This site asks a binder to do several chemical jobs at once. One loop of the target runs from serines (S18, S19) through a greasy valine (V20) to an acid (D21). Nearby lie two arginines (R59, R72), a glycine-rich loop (G73 to A79) that mostly offers its backbone, and a T38-K39-P40 corner. A binder must match polar, charged and nonpolar patches that sit almost side by side.

The target is a putative tail fiber protein from a tailed bacteriophage, and the binder is an antibody Fv with two chains, VH and VL. Every structure here is a model and every verdict on binding comes from a computed interface score, not from an experiment. Antibody residues are numbered straight along each chain.

Target sequence: MSVLLKNNARTTLATAISSVDTLIRVRVGHGDMFPTPTKPEEWFPVTIEDESGNIEVCRASLRNGDAISVQRGAEGSQARAFIAGAAVELRLTAGALADLKGMGGAGKLLLNITDAKLEGQ

Starting design, the first current lead: VH: EVQLQQSGPELVKPGASVKISCKASGYTSTYYTINWVKQSHGKNLEWIGLINLYDGDSRYNQKFKGKATLTVDKSSRTAYMELLSLTSEDSAVYYCARLWVFEEEQFVWGAGTTVTVSS VL: DIQMTQTTSSLSASLGDRVTISCRASQDIGWQAHWYQQKPDGTVNLLIFYASNLASGVPSRFSGSGSGTDYSLTISNLEQEDIATYFCQQNLETPSTFGGGTKLEIK

A model of the two together, with the target as the first chain:
């Protein structure tokens, strides 16, 4: 797998989602803030957070405009319902860091981070 | 590892109902959705629906609305499927499964529960 | 609903052969195709996820390919343990759907 990252990917849900929905829609025109996977091994992390501080980490595998297809409840988080207006952001997660380390370059630059990463696995 | 333990085989009469169970066990703290899949002898796999173990939210294949009812007991991490108004066409092996997720350790299928409807 | 079609319901091949099993989706599923092996005892194993990613512990003689609507599973150098039924599946949207399965036998 090959993680994609993009600066300043931050928006809100355009429509509410249940805990079992796998397609999320962001505000019109905001989908371009997020990466576009072009290969089957590509993905990006998506974090959803509401005003009560409930947080879910998702993994996005496909984006068509403002519609993002995700796997819910990733990285030990819990899939749950969110209302429209909940924050939707690409955040650097432990899973994203682990994927970058697996590309080989991270090991020679961040040996101390690799040791700390064993705690997250 | 997450494991899915399904209830034992059921022999039931036409017109009856049956409720089968799927208990999630293991040391992961996050085991959210359980899918139910029907396999008729010699036939394709059919997705029945899914349920979130935490909040009971669910989705059904339209074909199984009115036939199957999915419920959850949050405290025991147990999903249930009730099949109503049984006919011989409901005789099958029923699997609960965590269908593929990005993190492979989340993939698991139960061993299946055989439901036999006989007169 | 998205339909997954495996036109070959059974396949007979010799040890060491290469076989390819095809699966067609009724619409573009963006690599959201997965391949499963069901052993004769009913045990289901994940082989390939997202069209081409080999699952952990699966022998490298298994491979997947495809995009859009057309996907395939290739098994090279067939071994006796490969006797099974193979299913493709889309999990892009509900209802999740499976292909009709392809039963592989070794002659």
């Amino acid at each position: 797998m090959s993680v994609l990252l993009k600066n300043n990917a931050r928006t809100t849900l355009a429509t509410a989602i249940s805990s079992v929905d796998t397609l999320i829609r962001v505000r019109v025109g905001h989908g371009d803030m997020f990466p576009t996977p072009t290969k089957p091994e590509e993905w990006f992390p998506v974090t959803i957070e509401d005003e009560s501080g409930n947080i879910e980490v998702c993994r996005a595998s496909l984006r068509n405009g403002d519609a993002i297809s995700v796997q819910r409840g990733a990285e030990g988080s819990q899939a749950r319902a969110f209302i429209a207006g909940a924050a939707v952001e690409l955040r650097l997660t432990a899973g994203a860091l682990a994927d970058l380390k697996g590309m080989g370059g991270a090991g020679k630059l961040l040996l101390n981070i690799t040791d700390a990463k064993l705690e997250g696995q | 590892e997450v494991q899915l333990q399904q209830s034992g085989p059921e022999l039931v009469k036409p017109g009856a109902s049956v409720k089968i169970s799927c208990k999630a066990s293991g040391y992961t703290s996050t085991y959210y959705t359980i899918n139910w899949v029907k396999q008729s002898h010699g036939k394709n796999l059919e997705w029945i629906g899914l349920i979130n173990l935490y909040d009971g939210d669910s989705r059904y294949n339209q074909k199984f609305k009115g036939k199957a009812t999915l419920t959850v007991d949050k405290s025991s991490r147990t999903a249930y499927m009730e099949l109503l108004s049984l006919t011989s066409e409901d005789s099958a092996v029923y699997y609960c499964a965590r269908l593929w997720v990005f993190e492979e350790e989340q993939f698991v299928w139960g061993a299946g529960t055989t439901v036999t409807v006989s007169s | 609903d998205i339909q997954m079609t495996q036109t070959t319901s059974s396949l007979s091949a010799s040890l060491g052969d290469r076989v390819t099993i095809s699966c067609r989706a009724s619409q573009d599923i963006g690599w959201q195709a997965h391949w499963y092996q069901q052993k004769p005892d009913g045990t289901v194993n994940l082989l390939i996820f997202y069209a081409s990613n080999l699952a952990s512990g699966v022998p490298s003689r298994f491979s997947g390919s495809g995009s859009g609507t057309d996907y395939s599973l290739t098994i090279s150098n067939l071994e006796q343990e490969d006797i099974a039924t193979y299913f493709c599946q889309q999990n892009l949207e509900t209802p999740s759907t499976f292909g009709g399965g392809t039963k592989l036998e070794i002659k």

Round 1: what's the predicted binding outcome of VH V101K? V101 sits in CDR-H3, where it only grazes target Q71.

Result: a large predicted reduction, so the current lead stays. The model finds no reliable placement for K101. A long, charged side chain probably fits poorly where a compact, nonpolar one sat.

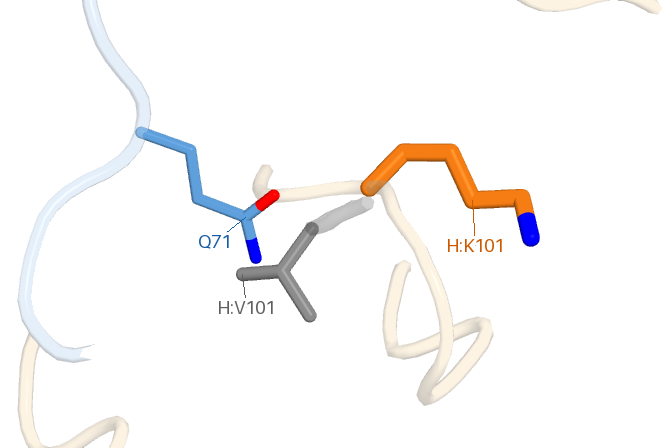
VH V101K beside target Q71, with the old side chain in gray, the new one in orange and the target in blue. These views use one predicted model apiece and draw its polar contacts as dashes; the text follows the consensus of the predictions, so the two can differ.

Round 2: consider VH Y54T and D57Y with VL S52R. Do they raise, lower, or preserve predicted binding to the target? In CDR-H2, Y54 lies against target Q78, while D57 hydrogen-bonds to S18 and to the backbone of S19. S52, in CDR-L2, makes only slight contact with P40.

Result: predicted to lower it, and the lead is kept. None of the three new residues is placed with confidence. Tyrosine is much bulkier than aspartate and may crowd the serine loop, but the three mutations came together, so the blame can't be assigned.

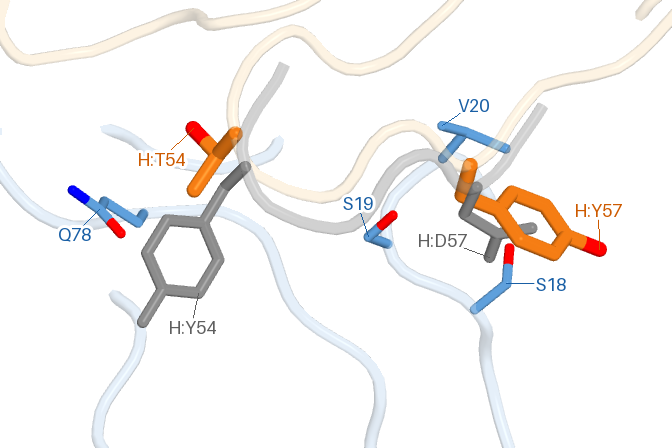
VH Y54T and D57Y near target S18, S19, V20 and Q78.

Round 3: does VH L99R strengthen or weaken the predicted complex with the target? L99, in CDR-H3, has no lasting contact with the target.

Result: predicted to strengthen it, and L99R joins the current lead. R99 itself only brushes target T22. Elsewhere, VH D57 now hydrogen-bonds to the S19 side chain and VH E103 rests against A74, though E103 gives up its salt bridge with target R59. These contacts only partly explain the gain; a polar residue may simply suit this spot better than an exposed leucine.

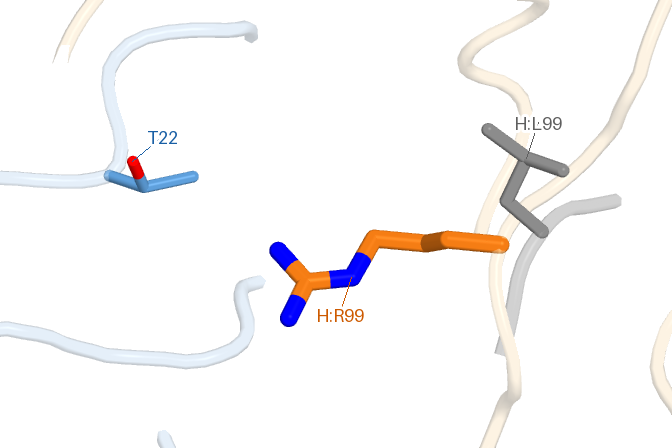
VH L99R beside target T22.

Round 4: is VH S58T a predicted gain-of-affinity substitution? S58, in CDR-H2, lies at the edge of contact with target V20.

Result: no, predicted affinity is about unchanged, and the lead keeps S58. T58 touches V20 just as lightly. Threonine adds only a methyl group and keeps the hydroxyl, so a small effect is unsurprising.

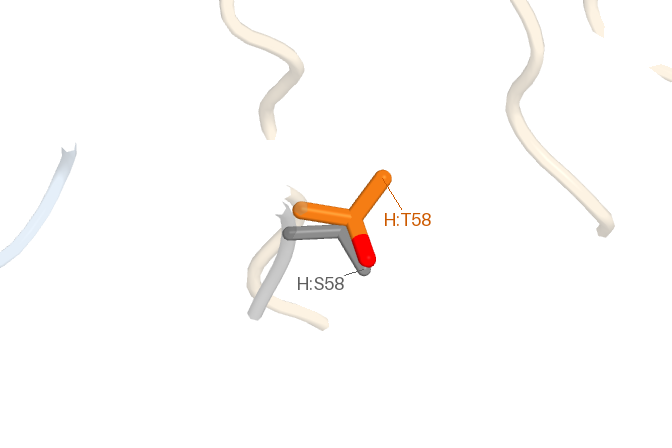
VH S58T, with no target residue close enough to be drawn.

Round 5: what's the predicted binding outcome of VH D57M, S58I and R59N together? In the current lead, D57 hydrogen-bonds to S19 and its backbone and lies against V20. S58 just reaches V20. VH R59 hydrogen-bonds to S18 and forms a salt bridge with target D21.

Result: a large predicted reduction, and the mutations are dropped. No new contact can be trusted. Asparagine carries no charge to pair with D21, which is a plausible part of the loss, but the other two mutations may share in it.

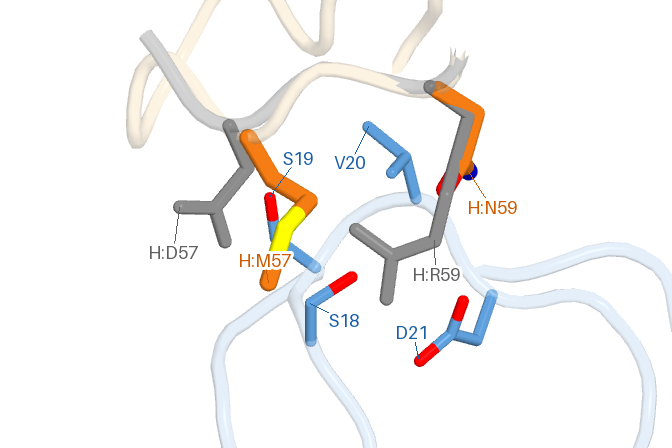
VH D57M and R59N near target S18, S19, V20 and D21, with the variant laid onto the earlier design's pose.

Round 6: consider VH T30Q, Y31M and S58V. Do they raise, lower, or preserve predicted binding? In CDR-H1, T30 hydrogen-bonds to the backbone of target S77 and Y31 lightly meets R72. S58 remains at the fringe of V20.

Result: predicted to lower it by a wide margin, so the lead is unchanged. The model can't settle the new residues. Y31M removes both an aromatic ring and a hydroxyl, which may matter, but this bundle doesn't isolate it.

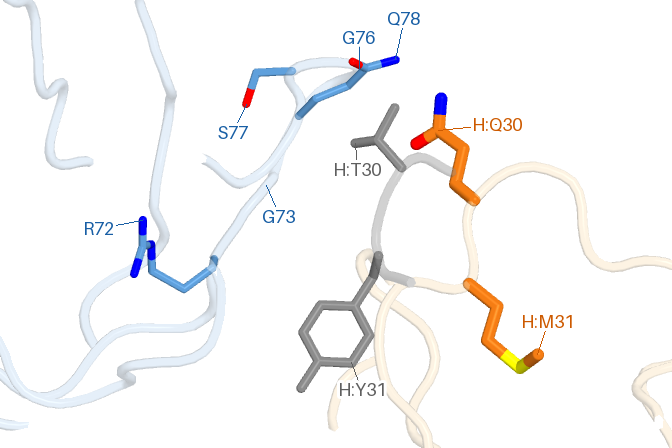
VH T30Q and Y31M near target R72, G73, G76, S77 and Q78.

Round 7: does VH R99K strengthen or weaken the predicted complex? R99, gained in round 3, makes slight contact with target T22.

Result: predicted to weaken it greatly, and R99 stays. K99 has no dependable placement. Since lysine keeps the positive charge, charge alone can't be what position 99 needs; arginine's larger, flatter head group, with more ways to hydrogen-bond, may be the difference.

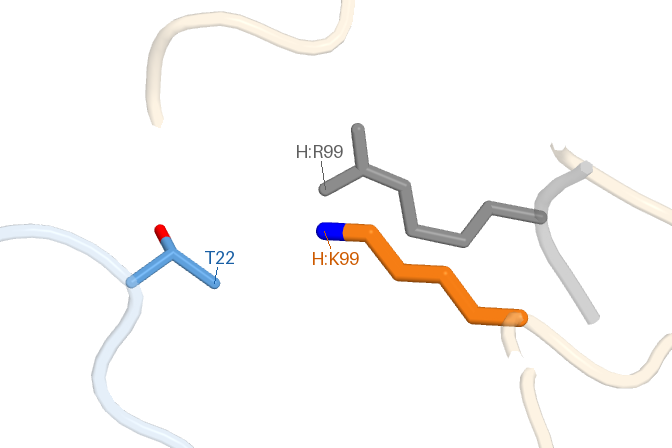
VH R99K beside target T22.

Round 8: are VH T30G and R59H with VL W31H a predicted gain-of-affinity combination? T30 holds the backbone of S77, VH R59 pairs with D21 and hydrogen-bonds to S18, and W31, in CDR-L1, covers T38, K39 and P40.

Result: no, predicted affinity falls sharply, and all three are rejected. None of the replacements is confidently positioned. Glycine has no side chain with which to hold S77, and histidine is smaller than either arginine or tryptophan. Any of the three changes could contribute.

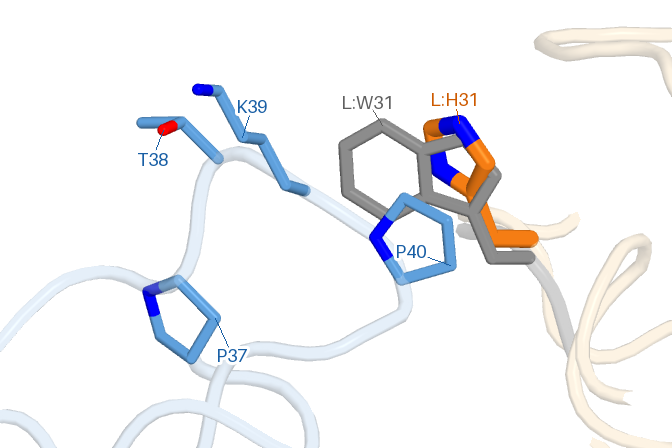
VL W31H near target P37, T38, K39 and P40, with the variant laid onto the earlier design's pose.

Round 9: what's the predicted binding outcome of VL L92E? L92, in CDR-L3, makes light contact with target L62 and S69.

Result: a predicted reduction, and L92 is retained. E92 still skims L62 but no longer reaches S69. VL F49 newly settles against M1, which doesn't make up for the change. An acid beside a leucine is a likely mismatch.

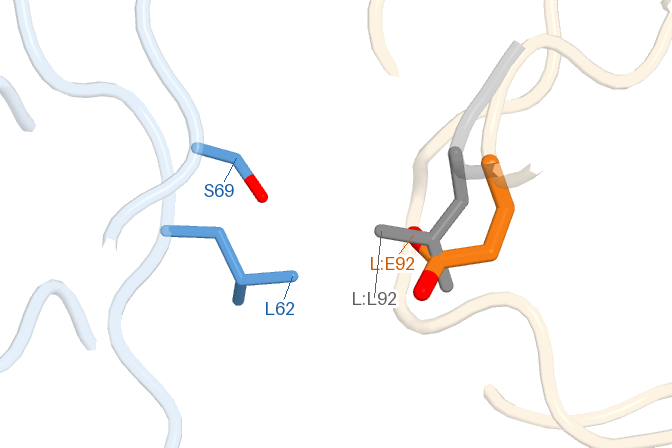
VL L92E near target L62 and S69.

Round 10: consider VH D57R and V101F with VL Y50L. Do they raise, lower, or preserve predicted binding? D57 hydrogen-bonds to S19 and its backbone and touches V20, V101 grazes Q71, and Y50, in CDR-L2, sits against S61.

Result: predicted to lower it strongly, leaving the lead as it was. No replacement has a trustworthy pose. D57R swaps a short acid for a long base, a drastic change beside the serine loop, yet the bundle hides how much each mutation costs.

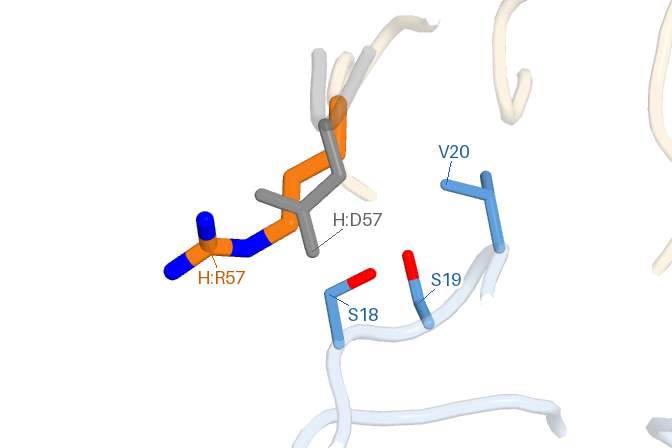
VH D57R near target S18, S19 and V20.

Round 11: does VH T33M strengthen or weaken the predicted complex? T33, in CDR-H1, lightly touches target V20.

Result: predicted to do neither, so T33 remains. M33 presses more firmly on V20, and VH E103 regains a salt bridge with target R59, but the prediction hardly moves. The added contacts don't explain why; a cost elsewhere may offset them.

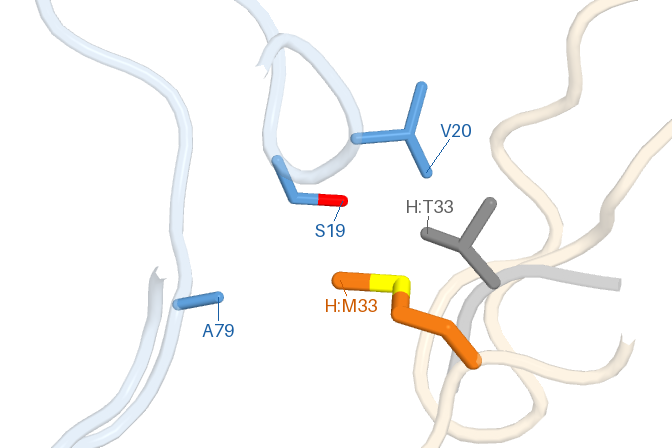
VH T33M near target S19, V20 and A79.

Round 12: are VH Y54N and D57V with VL W31F a predicted gain-of-affinity combination? Y54 lies against Q78, D57 hydrogen-bonds to S19 and its backbone while touching V20, and W31 covers T38, K39 and P40.

Result: yes, predicted affinity improves, and all three enter the current lead. N54 hydrogen-bonds to Q78, V57 keeps the V20 contact without the hydrogen bonds to S19, and F31 still covers the same three residues. VH Y31 also gains a firmer contact with R72. Compact, nonpolar V57 probably suits V20, but credit belongs to the set.

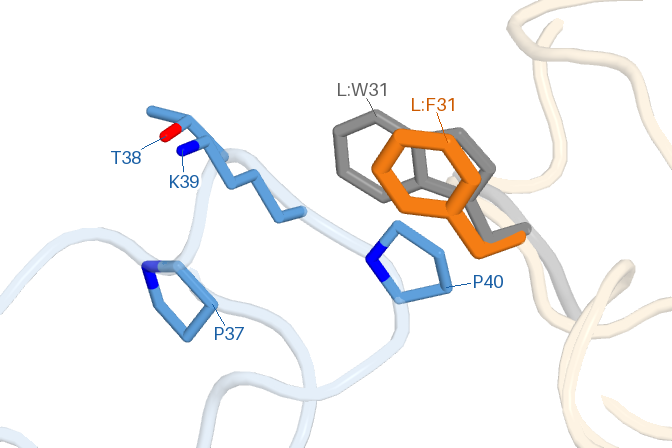
VL W31F near target P37, T38, K39 and P40.

Round 13: what's the predicted binding outcome of VH T33V? T33 still touches V20 only lightly.

Result: a predicted improvement, and V33 is carried forward. Its own contact with V20 stays slight. Around it, T30 hydrogen-bonds to the backbone of G76, Y31 to the backbone of S19, and N52 now meets V20. Valine is close to threonine in size but nonpolar, which may suit a neighbor like V20.

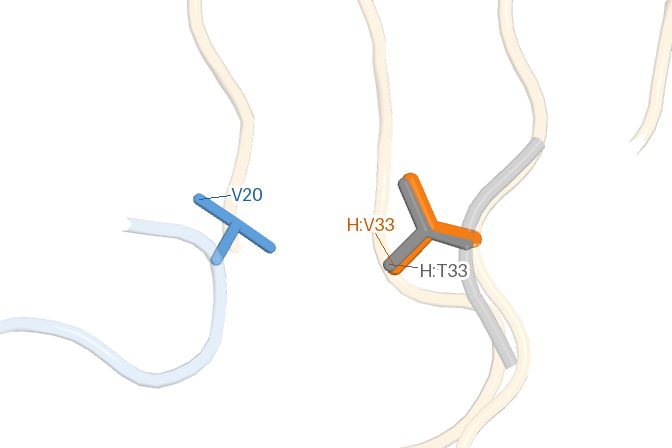
VH T33V beside target V20.

Round 14: consider VH V101K again, now in the improved lead. Does it raise, lower, or preserve predicted binding? V101 still just grazes Q71.

Result: predicted to lower it, and V101 stays. This time K101 is placed, lying along Q71 and hydrogen-bonding to the backbone of G73, while the backbone of VH W100 hydrogen-bonds to Q71. But R99 loses its hydrogen bond to the backbone of V20, and that loss may outweigh the gains.

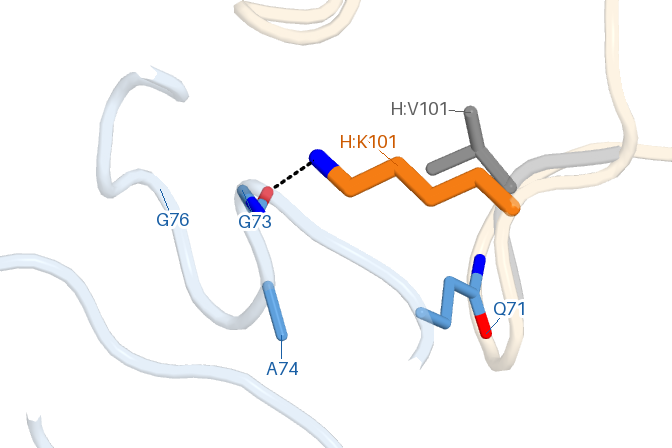
VH V101K near target Q71, G73, A74 and G76.

The best design is therefore the lead from round 13, carrying VH T33V, Y54N, D57V and L99R with VL W31F. It is predicted to bind far better than the start.

Final design: VH: EVQLQQSGPELVKPGASVKISCKASGYTSTYYVINWVKQSHGKNLEWIGLINLNDGVSRYNQKFKGKATLTVDKSSRTAYMELLSLTSEDSAVYYCARRWVFEEEQFVWGAGTTVTVSS VL: DIQMTQTTSSLSASLGDRVTISCRASQDIGFQAHWYQQKPDGTVNLLIFYASNLASGVPSRFSGSGSGTDYSLTISNLEQEDIATYFCQQNLETPSTFGGGTKLEIK

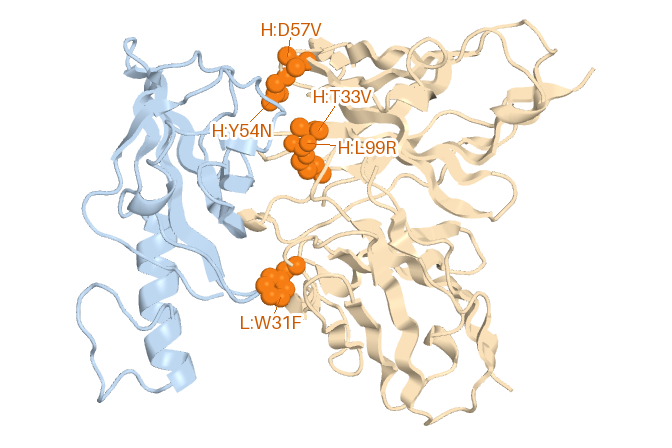
The whole final complex, with the target in pale blue, the binder in pale orange and the side chains that differ from the start as orange spheres.

What does this target want from a binder? Around V20, the predictions favor small, nonpolar side chains at VH 33 and 57. Valine won at 33 on its own, whereas methionine brought no gain; at 57, valine won within a set, and sets with tyrosine, methionine or arginine lost. VH R59 is best kept to pair with D21, since both sets that replaced it fell sharply. VH 99 favors arginine specifically, over leucine and even lysine. VH 101 should stay valine, as lysine lost there twice.

In CDR-H1, T30 and Y31 reach the backbone of the glycine-rich loop and of S19, and sets that altered them did badly. On VL, position 31 appears to want an aromatic ring over T38, K39 and P40: phenylalanine and tryptophan both cover that corner, while histidine appeared only in a losing set. VL Y50 is worth keeping against S61, with similar doubt, and an acid at VL 92 is best avoided. VH 58 tolerates threonine and offers little to gain. Across the site, the predictions reward matched size and polarity more than the sheer number of contacts.